The binder covers a patch of fatty acid-binding protein type 3 from Fasciola hepatica where a helix, carrying both hydrophobic and basic side chains, lies beside a nonpolar loop.

Target sequence: MANFVGSWKLEQSENMDAVLQKLGINVIKRKLITSSKPEITFTLEGNKMTMKTVSALKTTVISFTFGEEFKEETADGRTVMTTFTKDSDSKISQVQKCPENTTHVVREVTGGKMIATVTVGDVKAVNNYHKV

Starting design, a 72-residue minibinder: SNEYERPFNSILRLEDIPDPDWRELVKAFREAFSKRDYRLASLFVEAMAHNAKTPLERRVAREFRKLVEKAQ

Nothing here is measured: the structures are predicted, and each outcome comes from comparing the computed interfaces.

Each mutant is made from the baseline, the best design so far, and judged against it. We begin with L43F in the binder's third helix, where Leu43 rests on the target's loop residues Ala56 and Leu57. The mutant is predicted to bind worse. It has no reliable placement on the target, so we can only infer that a rigid ring fits the loop less well than leucine.

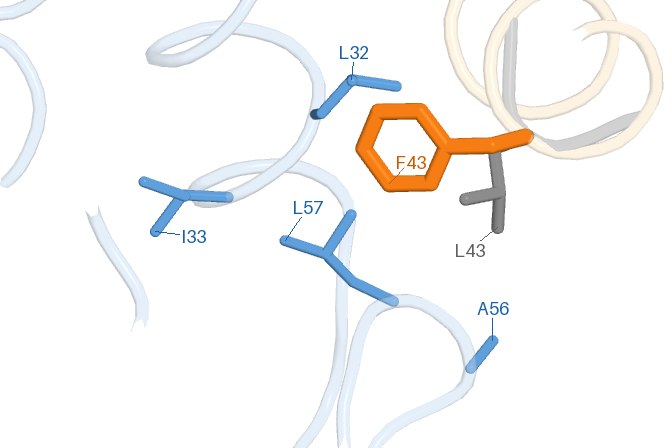
L43F is laid onto the baseline pose, with the old side chain gray, the new one orange, and target residues Leu32, Ile33, Ala56 and Leu57 blue. The close-ups each come from a single predicted structure, whose polar contacts are dashed; the text follows the consensus of the predictions, so the two can differ.

Next door, F44W enlarges a ring that lies against Ile28 and Leu32 of the target helix. This is a poorer predicted binder, with an uncertain docking position. The indole may be too bulky for the space.

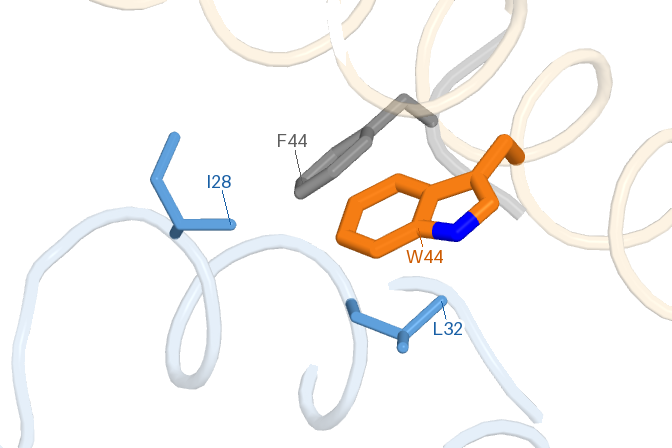
F44W is shown with target residues Ile28 and Leu32.

In the binder's second helix, D21E lengthens an aspartate that touches the target's Val27 and Lys31. The mutant is predicted to bind far more tightly and becomes the baseline. Glu21 keeps the Val27 contact and forms salt bridges with the target's Arg30 and Lys31, probably because the extra methylene brings the carboxylate within reach of both. The binder's His50 also gains a hydrogen bond to the target backbone at Thr34.

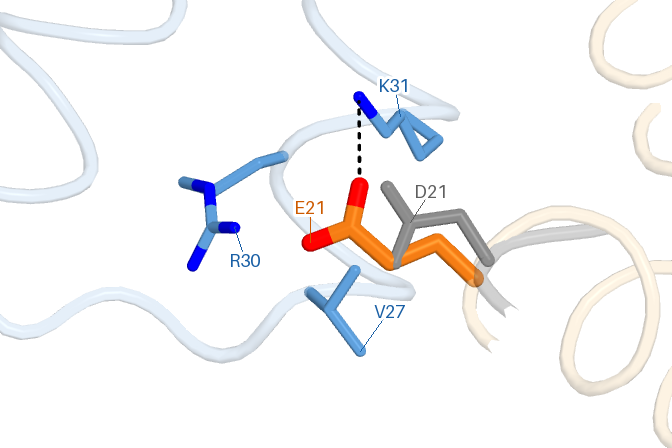
D21E is shown with target residues Val27, Arg30 and Lys31.

With Glu21 in place, F44H puts an imidazole where phenylalanine meets the target's Ile28 and Leu32. The replacement is expected to hurt badly. No dependable complex emerges, but a polar ring is plausibly a poor partner for two aliphatic side chains.

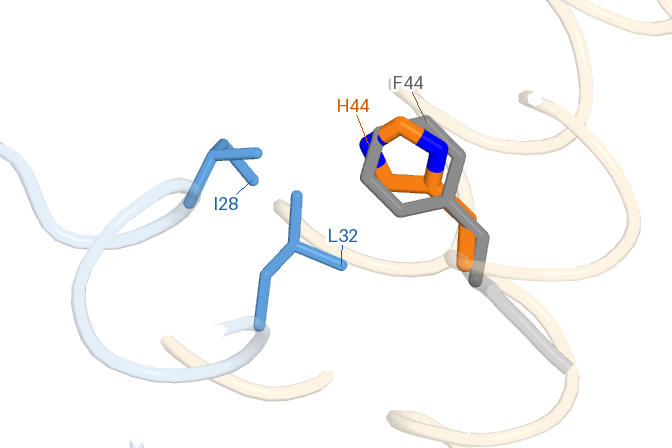
F44H is shown with target residues Ile28 and Leu32.

E21I exchanges the glutamate, which touches the target's Val27 and pairs with Arg30 and Lys31, for a branched hydrocarbon. The result is a far poorer predicted binder with no settled pose. Isoleucine cannot form salt bridges, which is the likely cost.

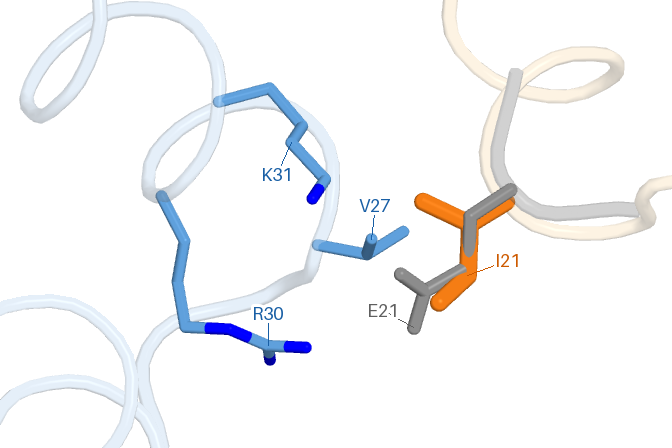
E21I is shown with target residues Val27, Arg30 and Lys31.

F44W now returns on the Glu21 baseline, again changing the ring that faces the target's Ile28 and Leu32. It is predicted to bind much worse, and its placement is unresolved. The salt bridges elsewhere apparently do not make tryptophan tolerable.

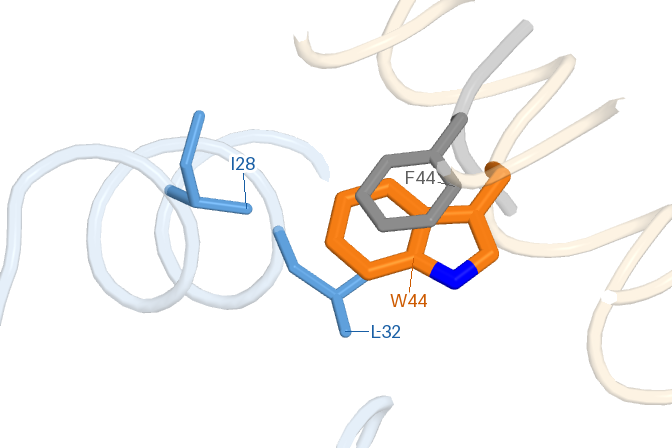
F44W is shown beside the target's Ile28 and Leu32.

A28R puts a long, positive side chain in the binder's second helix, where alanine just grazes the target's Ile28. This mutant is predicted to bind far more weakly. Without a trustworthy pose, crowding and repulsion from the basic target helix are both possible causes.

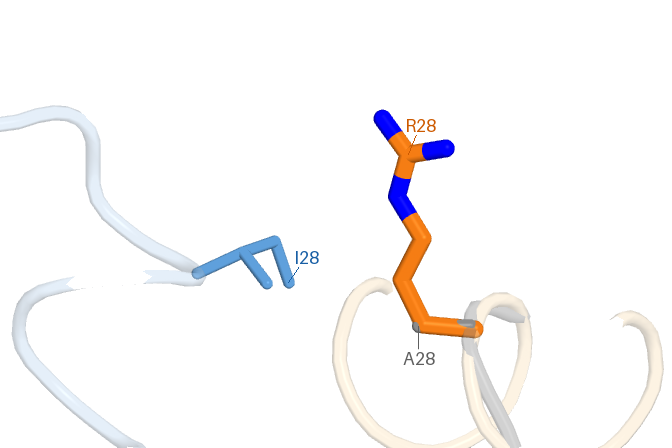
A28R is laid onto the baseline pose beside the target's Ile28.

One turn back, E24M replaces a glutamate that only brushes the target's Ile28 in this baseline. The mutant is a much poorer predicted binder and cannot be placed with confidence. So slight a contact does not explain the loss, though the negative charge may matter near the target's basic residues.

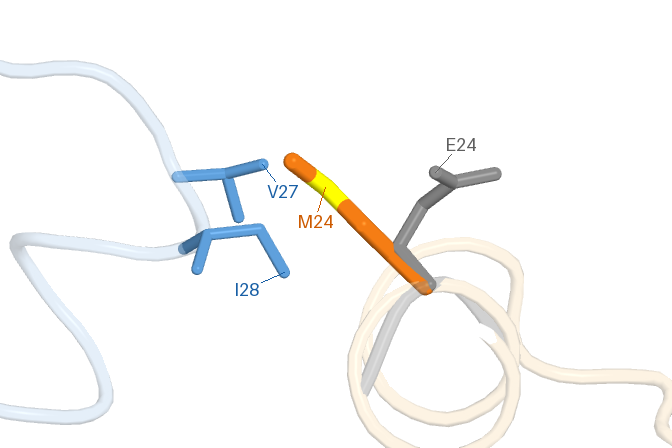
E24M is laid onto the baseline pose beside the target's Val27 and Ile28.

E24G removes that side chain altogether, along with its glancing contact with the target's Ile28. This too is expected to hurt greatly, and the binding mode is unclear. The missing charge could again be responsible, and glycine may also loosen the helix.

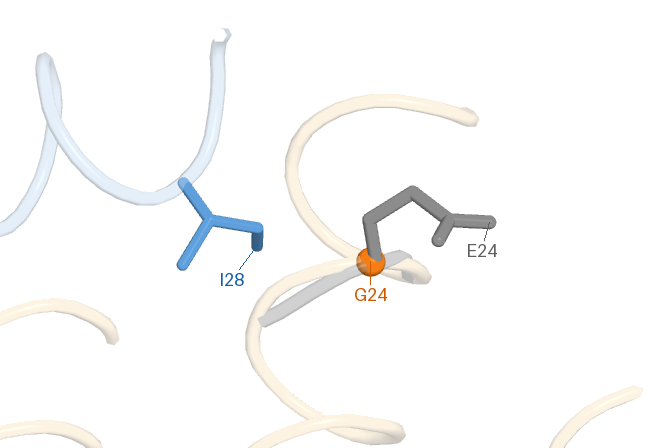
E24G is laid onto the baseline pose beside the target's Ile28.

In the binder's third helix, A47Y enlarges an alanine that lightly touches the target's Lys31, Leu32 and Ser35. The mutant is predicted to bind far worse, with no convincing docked arrangement. The helices probably approach too closely here to admit a tyrosine.

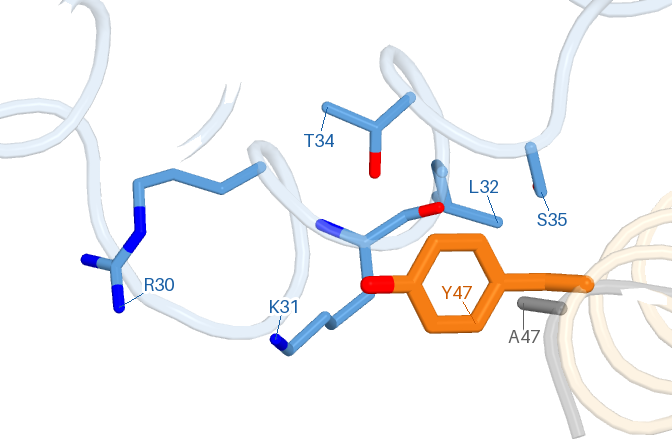
A47Y is laid onto the baseline pose among target residues Arg30, Lys31, Leu32, Thr34 and Ser35.

E46V changes the neighbouring glutamate, which makes only marginal contact with the target's Ser35. This is a better predicted binder, so Val46 joins Glu21 in the baseline. Valine touches Ser35 just as lightly, and the contacts leave the gain unexplained.

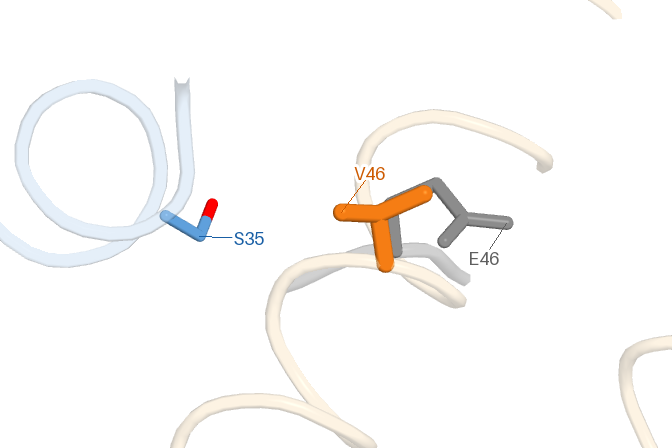
E46V is shown with the target's Ser35.

E21L replaces a glutamate that now lies against the target's Val27 and Lys31, pairs with Arg30 and Lys31, and sits near the like charge of the target's Asp17. The mutant is predicted to bind much more weakly and has no well-defined pose. Any relief from Asp17 seems small beside the loss of the salt bridges.

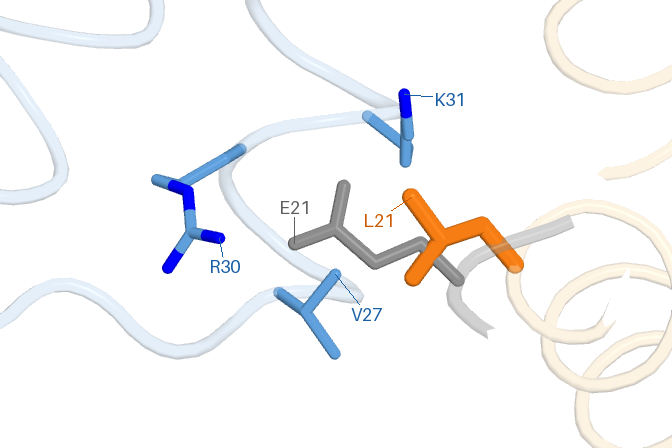
E21L is shown with target residues Val27, Arg30 and Lys31.

E21N puts a shorter, neutral amide in place of the same partner of the target's Arg30 and Lys31. It is a far poorer predicted binder, again without a reliable placement. Polarity alone appears insufficient: taken with aspartate, isoleucine and leucine, this suggests that the position needs both charge and reach.

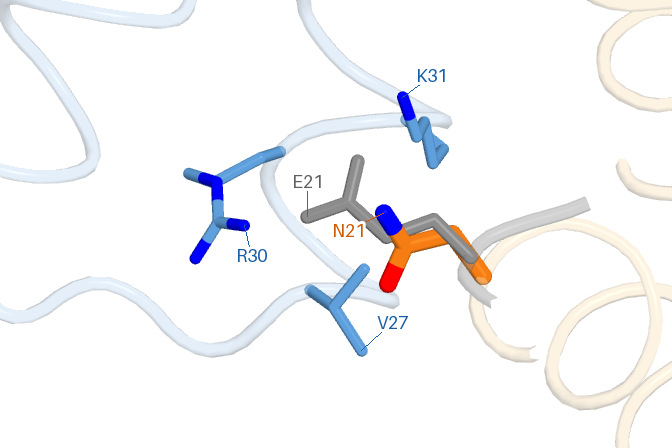
E21N is shown with target residues Val27, Arg30 and Lys31.

F44L swaps the ring lying against the target's Ile28 and Leu32 for a smaller aliphatic side chain. The replacement is expected to help, and it is carried forward with Glu21 and Val46. Leu44 retains only the Leu32 contact, but other binder residues engage: Glu24 meets the target's Val27, Ala47 settles against its Lys31, and Arg39 hydrogen-bonds to its backbone at Leu57. Leucine may let the surfaces seat more closely than phenylalanine or tryptophan does, while avoiding the polarity of histidine.

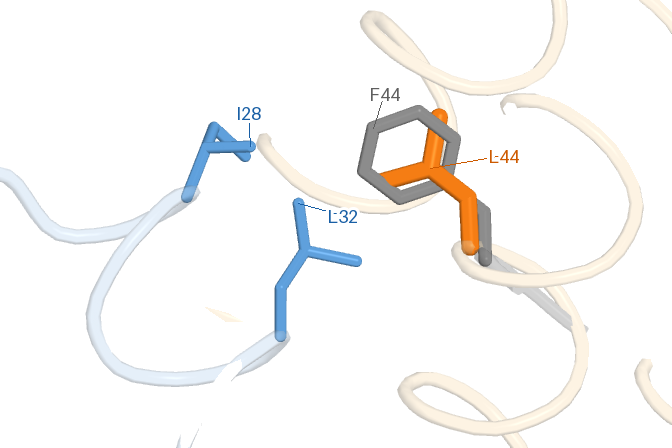
F44L is shown with target residues Ile28 and Leu32.

N51D adds a negative charge to the binder's third helix, where asparagine skims the target's Lys31. The mutant is predicted to bind about as well as the baseline, and Asn51 stays. Asp51 presses against Lys31 and forms a salt bridge with it, but the binder's His50 loses its hydrogen bond to the target's Thr34. The two effects may cancel.

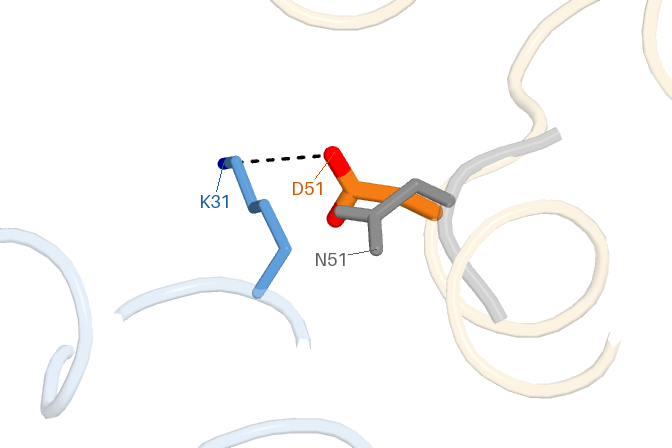
N51D is shown with the target's Lys31.

R62E reverses a charge in the binder's fourth helix, at an arginine with no persistent contact with the target. Predicted binding is essentially unchanged, and the replacement is not kept. The glutamate finds no lasting partner either, presumably because it lies too far from the interface.

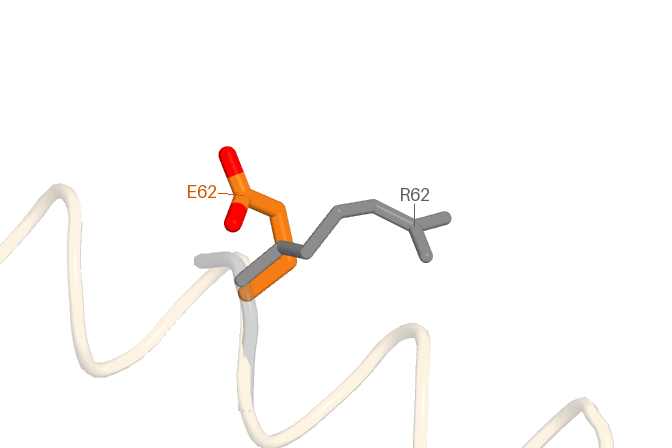
R62E is shown with no target residue close enough to draw.

E24F places an aromatic ring where the binder's glutamate now rests on the target's Val27. This mutant is predicted to bind far worse. Phe24 reaches both Val27 and Ile28, yet the binder's Arg39 loses its hydrogen bond to the target's Leu57. Since methionine and glycine also fare badly here, removal of the carboxylate is the simplest shared explanation, and added hydrophobic contact does not appear to compensate.

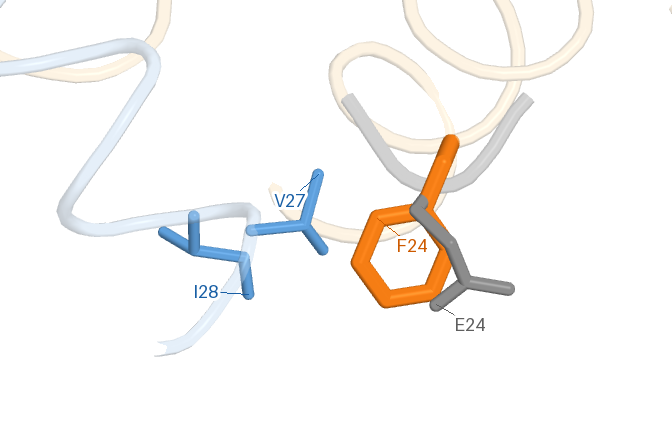
E24F is shown with target residues Val27 and Ile28.

L43W enlarges the leucine that sits on the target's Ala56 and Leu57. The replacement is expected to hurt severely. Trp43 keeps only the Ala56 contact, and the binder's Arg39 loses its hydrogen bonds to the backbone of both loop residues. The indole probably holds the loop away from the binder.

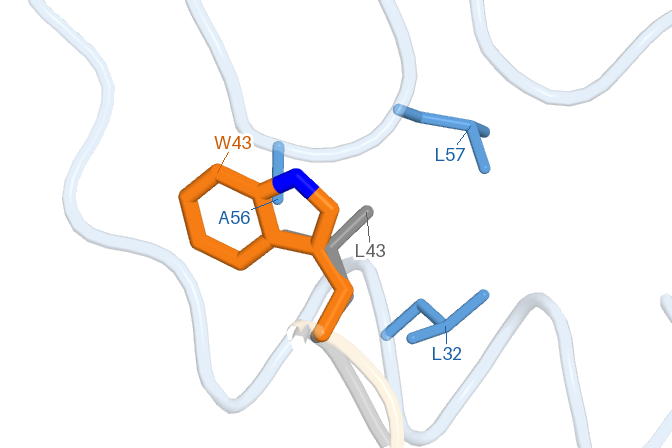
L43W is shown with target residues Leu32, Ala56 and Leu57.

L43F revisits that leucine and its contacts with the target's Ala56 and Leu57, this time on the Leu44 baseline. The mutant is a poorer predicted binder, though the drop is smaller than with tryptophan. Phe43 touches both loop residues, but the binder's Arg39 loses its bond to the Leu57 backbone. The loop contact seems to suffer more as the side chain grows.

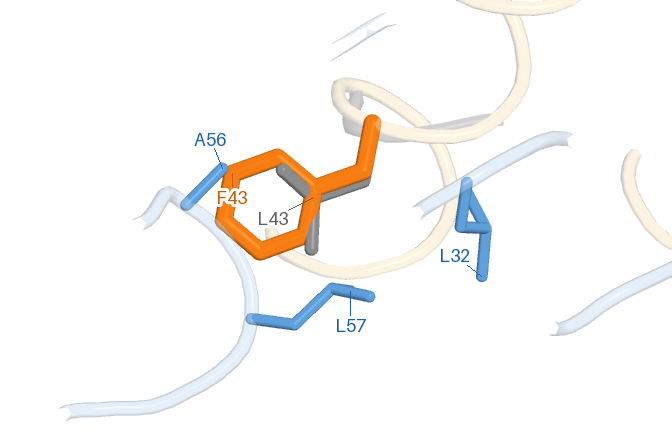
L43F is shown with target residues Leu32, Ala56 and Leu57.

The best design of the series carries D21E, F44L and E46V. It is predicted to bind far better than the starting design, and its interface is modelled with confidence.

Final sequence: SNEYERPFNSILRLEDIPDPEWRELVKAFREAFSKRDYRLASLLVVAMAHNAKTPLERRVAREFRKLVEKAQ

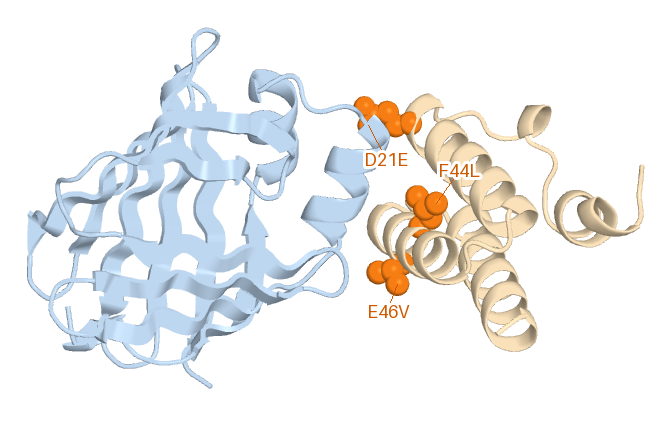
The whole final complex has the target in pale blue and the binder in pale orange, with the side chains from D21E, F44L and E46V as orange spheres.

Against this target, the predictions favor an acidic second helix facing the target's basic residues. The largest gain comes from glutamate at binder position 21, long enough to pair with the target's Arg30 and Lys31. The binder's Glu24 is also preferred over every alternative tried, although it forms no salt bridge. Beside them, the binder's Leu25 and Ala28 lie against the target's Lys31 and Ile28, respectively.

On the binder's third helix, the predictions favor leucines at 43 and 44, the first on the target's Ala56 and Leu57 and the second on its Leu32. The binder's Arg39 and His50 flank them with hydrogen bonds to the target backbone, and valine is preferred to glutamate at 46 for reasons the contacts do not show. The changes to avoid in the binder, going by these models, are removing the charge at 21 or 24, placing aromatic rings at 43 or 44, and putting large side chains in place of the alanines at 28 and 47.